Engineer: What surface does this nanobody cover on its target, a redoxin domain-containing protein?

Target: MLQPGDRIPDAQVWTAPREPPVTLVEALVGADLTLLCFYPFDWSRTCTNEVFLLRDRRSDLERVGIRPVAISRDSPWSHEAWAMTLGVDDVPLLSDWSGEATRGFGVARELYGMAGVPDRCAFLIAGDTVRASWYLGSELPDIDAVIAAASSLSP

Starting nanobody: QVQLQESGGGSVQAGGSLTLSCAASGYTGGNTQMGWFRQAPGKENEGVAAISKIFGWTTYADSVKGRFTISRDNAKDTVYLRMNSLKPEDTAIYYCASYTGFRFYDLRDVYWGQGTQVTVSS

This is the structural model for those sequences.
């Protein structure tokens, strides 16, 4: 699992159906800080609750310069359908279809007989550098702790 | 080759509003942001507002926050700057830019428009 000070991998990600991939660094351009949340699967109850949490706390995060982004290995078509079903259009869902980001962040695990599944982890990223990381397991991100971590990094 | 065409500049009274537009044509070569920069007489060029290509994330200079709004249409070929509550210190030539970089710093592969004059009288 990447640690504070590590650079994020130059991984291909998909942002929408019918679009070619971009690099993860390109996808995160425009954010002072990104809260990148890896999760195992679209459509699961815990992952649904995580996306709702990111949506519900988005303005609190943005107030301190953080953009929340979620990432799984599901296809961008699954992400689009899931976001539409949830009524969530303000939290980007990145597809790590190739598994490059999952492997590069060191968050891959085996779940239900499936190899290379992203474990639930969150990363606070400035540009291309990890500033904080959390292993979450079955828990959701502690948004207050994330905000506190960002505030201690600010001048 | 990328070409950027600004329009919508002009003269207004203090407290007035203007909307600038920037139409882009050509291949941007993977540039990640479009934005507005301005240069007042005798001053250095400064960033005003930027919008990221992929997620449409916006960045503003502190001096314009709450007054200016940058947006992009779904076709991704035109960027707008809606300027409300204009002040005499907003008087400048406004330049559209397409570039790679973060916010207003570390600009790479920059394409500039020719500029459009905005004049705000007291």
């Amino acid at each position: 699992m990447l640690q504070p000070g590590d650079r994020i991998p130059d991984a291909q990600v998909w942002t929408a159906p019918r679009e070619p991939p971009v690099t993860l660094v390109e996808a995160l351009v425009g954010a002072d800080l990104t809260l990148l949340c890896f999760y195992p699967f679209d459509w699961s109850r815990t992952c649904t609750n995580e996306v709702f949490l990111l949506r519900d706390r988005r303005s609190d995060l943005e107030r301190v310069g953080i953009r929340p982004v979620a990432i799984s290995r599901d296809s961008p078509w699954s992400h689009e359908a899931w976001a539409m079903t949830l009524g969530v259009d303000d939290v980007p869902l990145l597809s790590d279809w190739s598994g490059e980001a999952t492997r590069g962040f060191g968050v891959a695990r085996e779940l239900y007989g499936m190899a290379g599944v992203p474990d639930r982890c969150a990363f606070l990223i400035a540009g291309d550098t990890v500033r904080a990381s959390w292993y979450l397991g079955s828990e959701l991100p502690d948004i207050d702790a994330v905000i506190a971590a960002a505030s201690s990094l600010s001048p | 080759q990328v070409q950027l065409q600004e329009s919508g500049g002009g003269s207004v009274q203090a407290g007035g509003s203007l909307t600038l537009s920037c139409a882009a044509s050509g291949y941007t070569g993977g540039n990640t942001q479009m934005g507005w920069f301005r240069q007042a007489p005798g001053k250095e060029n400064e960033g005003v507002a930027a919008i990221s290509k992929i997620f449409g994330w916006t960045t503003y200079a502190d001096s314009v926050k709450g007054r200016f709004t940058i947006s992009r249409d779904n076709a991704k070929d035109t960027v707008y700057l809606r300027m409300n509550s204009l002040k005499p210190e907003d008087t400048a030539i406004y330049y559209c830019a397409s570039y790679t970089g973060f916010r207003f710093y570390d600009l790479r592969d920059v394409y500039w428009g020719q500029g459009t004059q905005v004049t705000v009288s007291s």

Analyst: A largely hydrophobic patch around target residues Glu26 to Asp32, where a helix runs into a loop, flanked by Thr15, Arg67 and Pro92. All structures and binding effects here come from computation rather than measurement. Numbering is sequential along each chain, not an antibody scheme.

Engineer: What do the binder mutations Ile54Ala, Trp57Val and Thr58Glu do?

Analyst: All sit in CDR2. Ile54 touches target Thr15, Val22 and Glu26; Trp57 covers target Leu28 through Ala31, Arg67 and Val69; Thr58 makes a backbone hydrogen bond to that arginine. The mutant is expected to be a much weaker binder. It has no reliable pose, plausibly because so much hydrophobic bulk is gone.

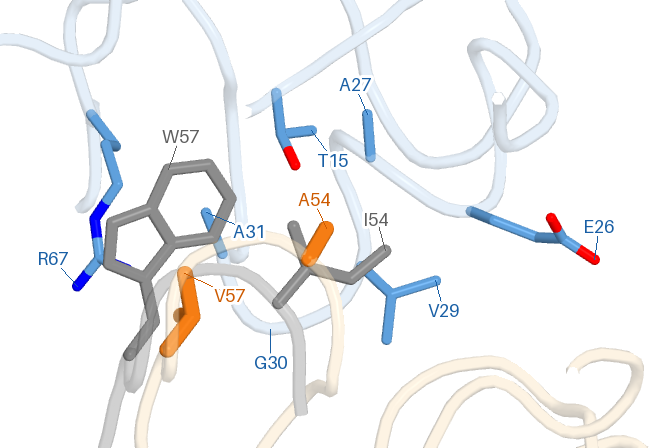
Trp57Val and Ile54Ala, with old side chains gray, new ones orange, and target residues, including Glu26, Val29 and Arg67, blue. Only one of the repeated predictions is pictured each time, with dashes for its possible hydrogen bonds; the text counts only contacts that most of the models share.

Engineer: And Gln33His, Thr59Arg and Phe102Leu?

Analyst: Gln33 in CDR1 and Phe102 in CDR3 meet target Val29, Phe102 also reaches target Gly127, and Thr59 grazes target Gly30. A weaker binder is expected, with a placement too uncertain to explain why.

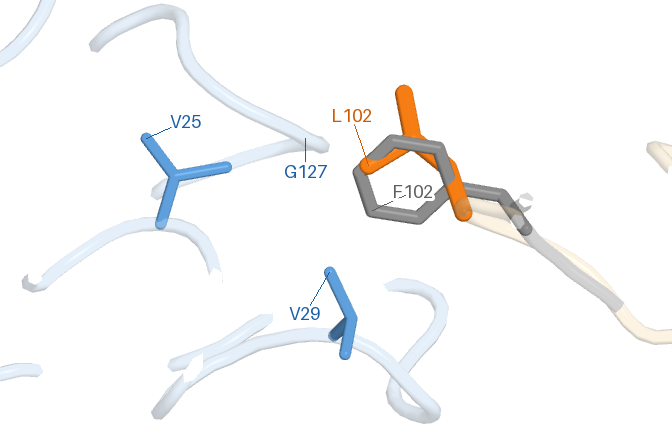
Phe102Leu beside target Val25, Val29 and Gly127.

Engineer: Asn31Gly with Ser52Thr?

Analyst: Asn31 has no stable contact, and Ser52 brushes target Val29 and Gly30. This mutant is predicted to bind more weakly. No dependable pose emerges to suggest a cause.

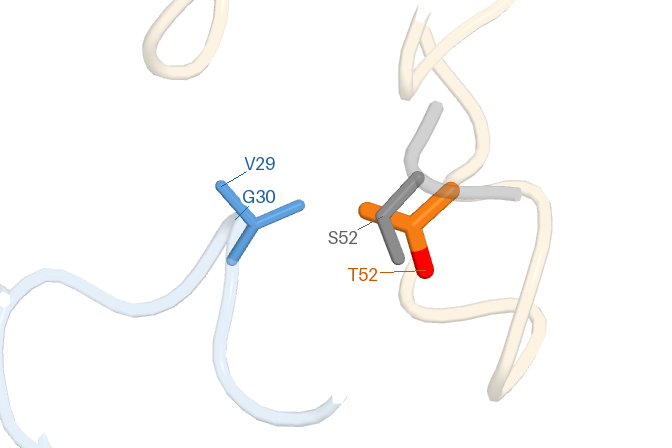
Ser52Thr beside target Val29 and Gly30.

Engineer: What about Gln33Asp and Trp57Tyr?

Analyst: Both original residues lie against target Val29. Expect a far weaker binder. The pose is unresolved, but tyrosine may cover less of the patch, and aspartate would put charge against a hydrophobic side chain.

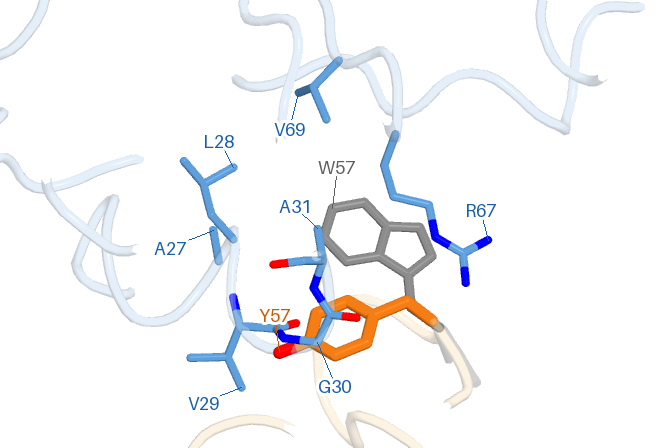
Trp57Tyr, overlaid on the earlier pose, near target Leu28, Val29 and Arg67.

Engineer: Suppose Trp57Tyr comes with Ser52Arg.

Analyst: Serine and tryptophan both adjoin target Val29 and Gly30. Again a much weaker binder is predicted, without a settled pose. Arginine may crowd the loop while the smaller ring loses packing.

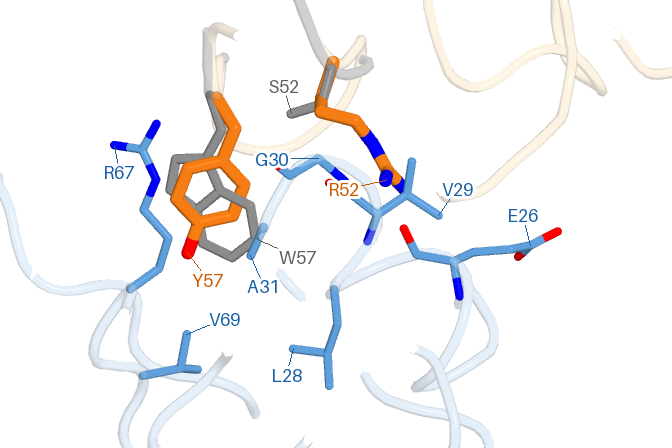
Trp57Tyr and Ser52Arg, overlaid on the earlier pose, near target Val29, Gly30 and Arg67.

Engineer: And Ser52Arg with Ile54Leu?

Analyst: Ser52 skims the target loop, and Ile54 reaches the helix at target Glu26. The expectation is much weaker binding. No pose is trustworthy; arginine's bulk is again a suspect, though leucine may contribute.

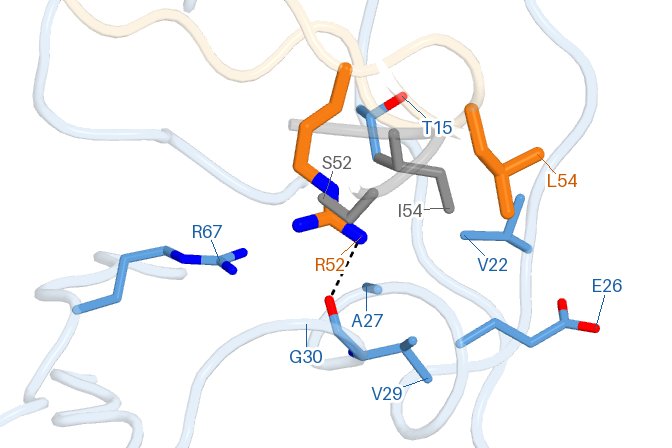
Ile54Leu and Ser52Arg near target Val22, Glu26 and Val29.

Engineer: How about Gln33Ile, Phe55Leu and Phe102Arg?

Analyst: Gln33 and Phe102 share target Val29, while Phe55 rests on target Thr15, Ala27, Pro92 and Leu94. This mutant is expected to be a much stronger binder and becomes the working design.

Ile33 keeps target Val29, and Leu55 keeps those partners of Phe55 other than Leu94. Arg102 forms a backbone-to-backbone hydrogen bond with target Gly30, against which binder Phe104 now packs. Binder Trp57 trades target Gly30 for Pro92, and binder Ile54 loses target Thr15. Isoleucine probably suits valine better than polar glutamine does, and backbone pairing may anchor CDR3, but no mutation can be credited alone.

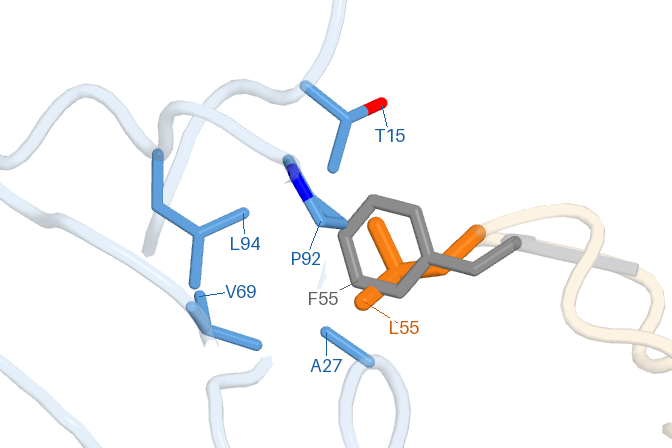
Phe55Leu among target Thr15, Ala27, Pro92 and Leu94.

Engineer: From there, Ile54Met, Thr59Trp and Phe104Gln?

Analyst: Ile54 touches target Val22, Glu26 and Ala27, Thr59 grazes target Arg67, and Phe104 holds target Gly30 through packing and a backbone hydrogen bond. A far weaker binder is expected. Trp59 reaches target Gly30, but Met54 loses target Glu26 and Gln104 disengages, which probably outweighs that gain.

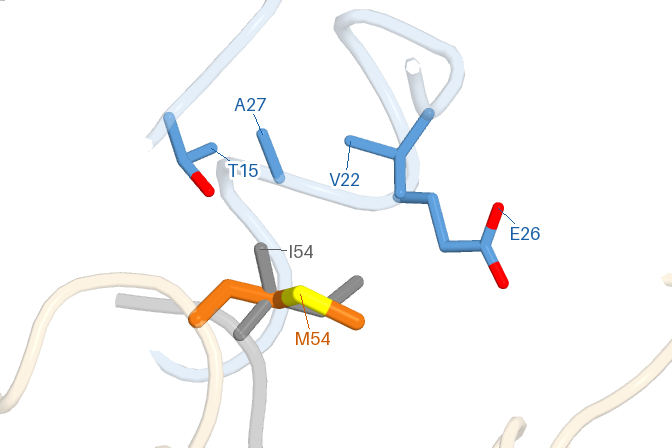
Ile54Met near target Val22, Glu26 and Ala27.

Engineer: Leu55Ile, Arg103Gln and Phe104Asn?

Analyst: Leu55 sits on target Thr15, Ala27 and Pro92, Arg103 skims target Gly30 through Asp32, and Phe104 holds that glycine. Predicted binding is much weaker. Without a credible pose, lost packing in both binder loops is only a guess.

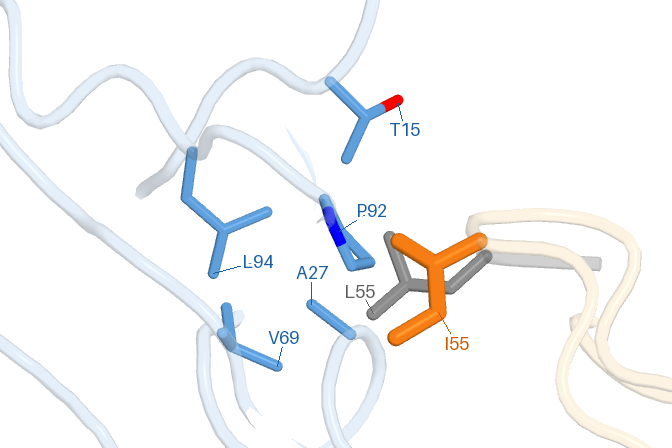
Leu55Ile near target Thr15, Ala27 and Pro92.

Engineer: What of Ile54Phe, Thr59Ala and Arg103Trp?

Analyst: Ile54 lies against the target helix; the other two make only glancing contacts. The mutant is expected to be a weaker binder. Phe54 keeps the same partners, Ala59 has none, and Trp103 packs against and hydrogen-bonds to target Gly30. However, binder Arg102 loses its bond there and Phe104 its packing, suggesting competition for the glycine.

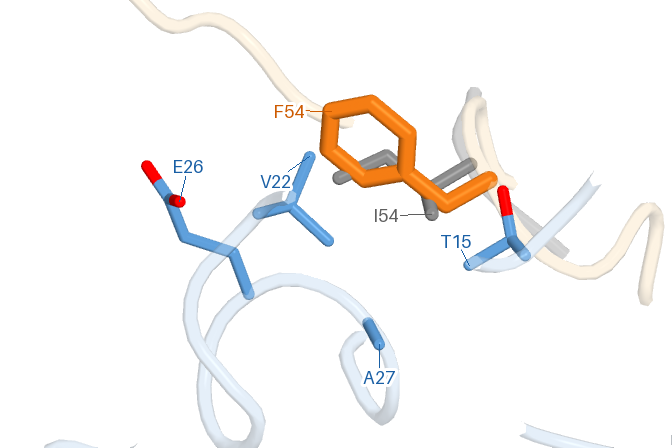
Ile54Phe near target Val22, Glu26 and Ala27.

Engineer: Phe104Trp and Asp106Glu?

Analyst: Phe104 engages target Gly30, whereas Asp106 has no lasting contact. The prediction is a weaker binder. Neither new residue holds the target, and binder Leu55 loses target Thr15. The larger ring may not fit.

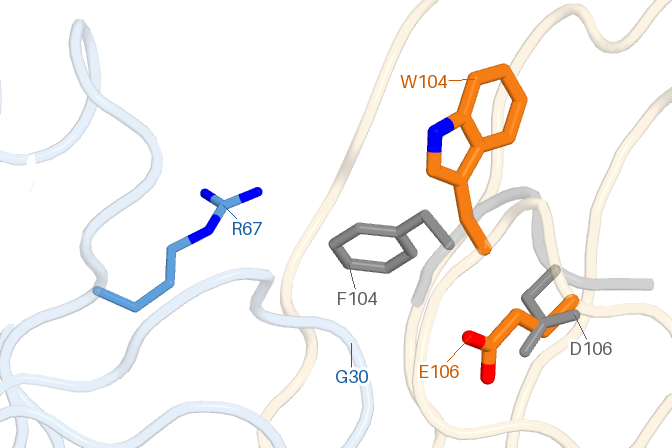
Phe104Trp and Asp106Glu with target Gly30 and Arg67.

Engineer: And Asp106Glu with Lys53Arg?

Analyst: Neither original residue steadily touches the target. Binding is expected to weaken. The replacements make no stable contact either, yet target Gly30 loses its bond to binder Arg102 and its packing with Phe104, so the effect may be indirect.

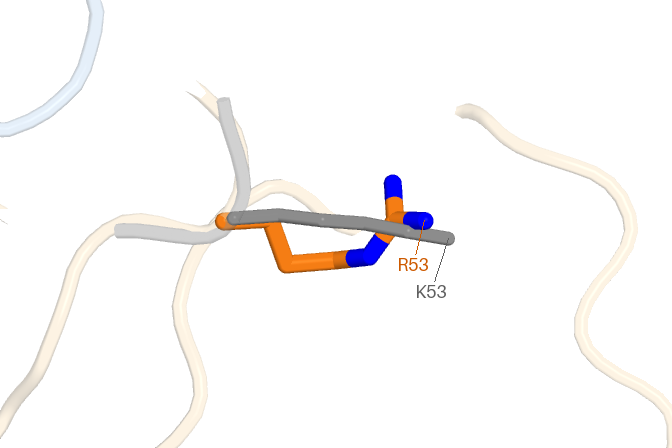
Lys53Arg, with no target residue close enough to draw.

Engineer: Leu55Ile with Phe104His?

Analyst: Leu55 reaches target Pro92 and its neighbors, and Phe104 target Gly30. A much weaker binder is predicted, with no clear pose. Isoleucine's earlier branching and histidine's polarity could each disturb packing.

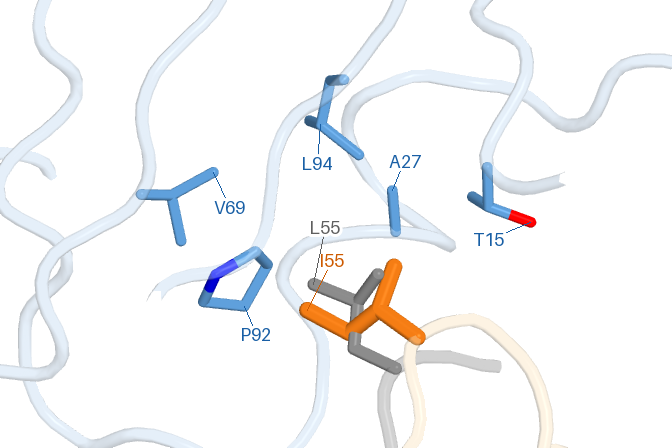
Leu55Ile beside target Ala27, Pro92 and Leu94.

Engineer: What do Asn31Gly and Ser52Thr do in this working design?

Analyst: Asn31 still lacks a stable contact, and Ser52 grazes target Val29. The mutant is expected to be a stronger binder, so both mutations carry forward. Gly31 lightly touches target Glu26 and Val29, Thr52 brushes target Val29 and Gly30, and binder Trp57 loses target Pro92. These small shifts hardly explain the gain. The same pair hurt the starting design, so its value apparently depends on the surrounding residues.

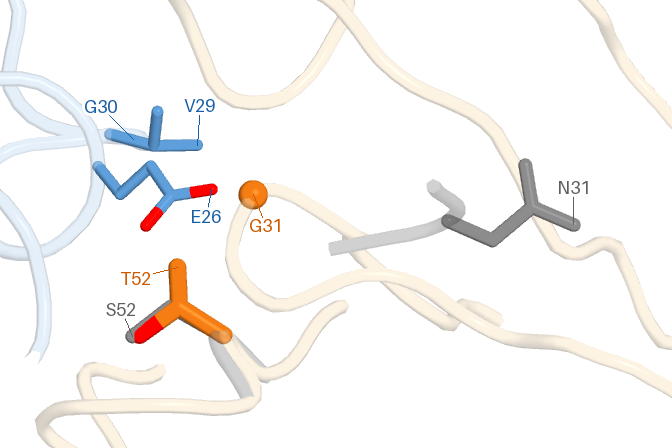
Ser52Thr and Asn31Gly near target Glu26, Val29 and Gly30.

Engineer: Then Thr58Ser and Gly101Glu?

Analyst: Thr58 has its backbone bond to target Arg67, and Gly101 skims target Val29. Expect a far weaker binder. Ser58 keeps the bond, but binder Arg102 and Phe104 lose theirs to target Gly30. Arg102 also loses the working design's salt bridge to target Asp128, and binder Arg103 nears the like-charged target Arg7. Replacing flexible glycine probably distorts CDR3.

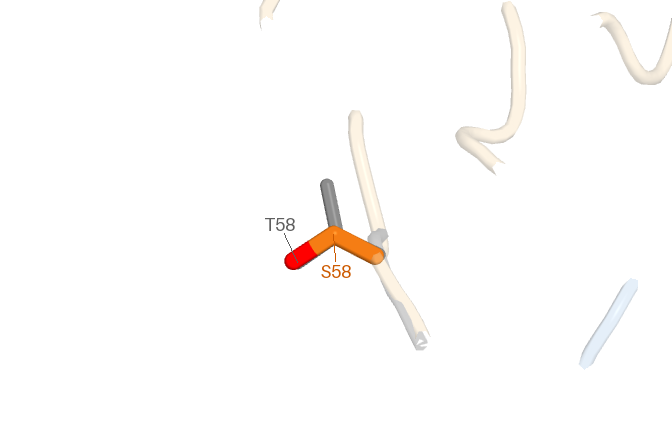
Thr58Ser, with no target residue near enough to show.

Engineer: Leu55Phe, Gly101Ser and Phe104Tyr?

Analyst: Leu55 meets target Thr15, Ala27 and Pro92; Gly101 and Phe104 adjoin target Val29 and Gly30 respectively. This mutant is predicted to be a much weaker binder. Phe55 regains target Leu94, but Ser101 and Tyr104 disengage and binder Arg102 loses its backbone bond, again suggesting a displaced CDR3.

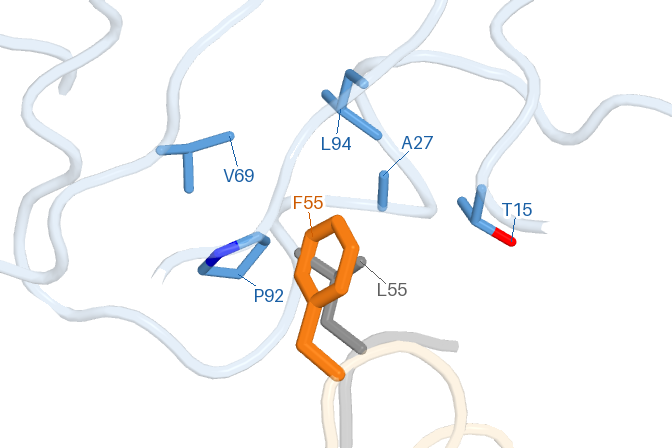
Leu55Phe among target Thr15, Ala27, Pro92 and Leu94.

Engineer: Leu55Lys with Phe104Tyr?

Analyst: Leu55 occupies the patch by target Pro92, and Phe104 rests on target Gly30 and Arg67. Far weaker binding is expected. The placement is uncertain, but burying lysine's charge would likely be costly.

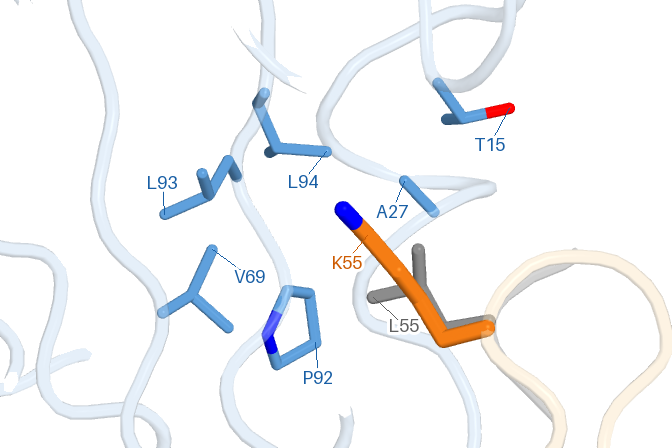
Leu55Lys, overlaid on the earlier pose, near target Ala27, Pro92 and Leu94.

Engineer: Ile33Ser and Leu55Ile?

Analyst: Ile33 covers target Val29, and Leu55 target Thr15, Ala27 and Pro92. The prediction is a much weaker binder, lacking a convincing pose. Small, polar serine may leave the valine uncovered, though Leu55Ile could also be responsible.

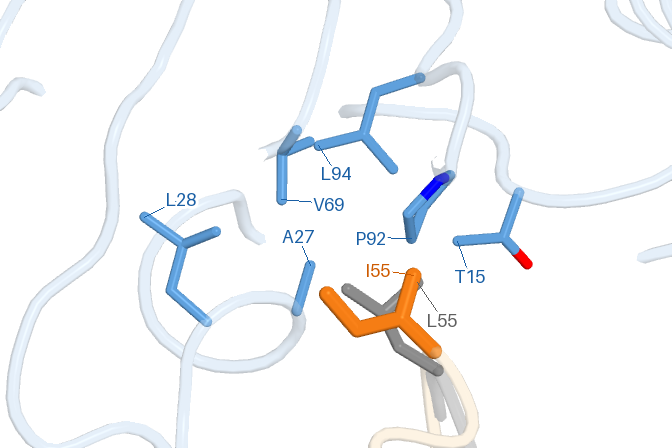
Leu55Ile near target Thr15, Leu28 and Pro92.

Engineer: Which design comes out best overall?

Analyst: The one carrying Asn31Gly, Gln33Ile, Ser52Thr, Phe55Leu and Phe102Arg. It is expected to be a much stronger binder than the start, with moderate confidence in its modelled interface.

Its sequence: QVQLQESGGGSVQAGGSLTLSCAASGYTGGGTIMGWFRQAPGKENEGVAAITKILGWTTYADSVKGRFTISRDNAKDTVYLRMNSLKPEDTAIYYCASYTGRRFYDLRDVYWGQGTQVTVSS

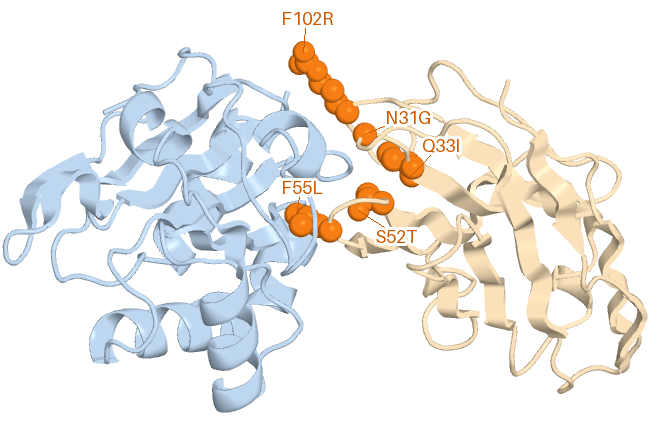
The final complex, with the target pale blue, the binder pale orange and the mutated side chains as orange spheres.

Engineer: So what does this target want from a binder?

Analyst: The predictions favor fitted hydrophobic side chains: binder Ile33 on target Val29, Ile54 against the target helix, Leu55 by target Pro92, and Trp57 spanning target Leu28, Val29, Ala31, Arg67 and Val69. They also favor backbone hydrogen bonds from binder Thr58 to target Arg67 and from binder Arg102 and Phe104 to target Gly30, with Arg102's charge meeting target Asp128.

In the binder, they disfavor shrinking Trp57, replacing Ile54, Gly101 or Phe104, arginine at 52, and isoleucine or lysine at 55. Every mutation came with others, so each single-position preference remains an inference.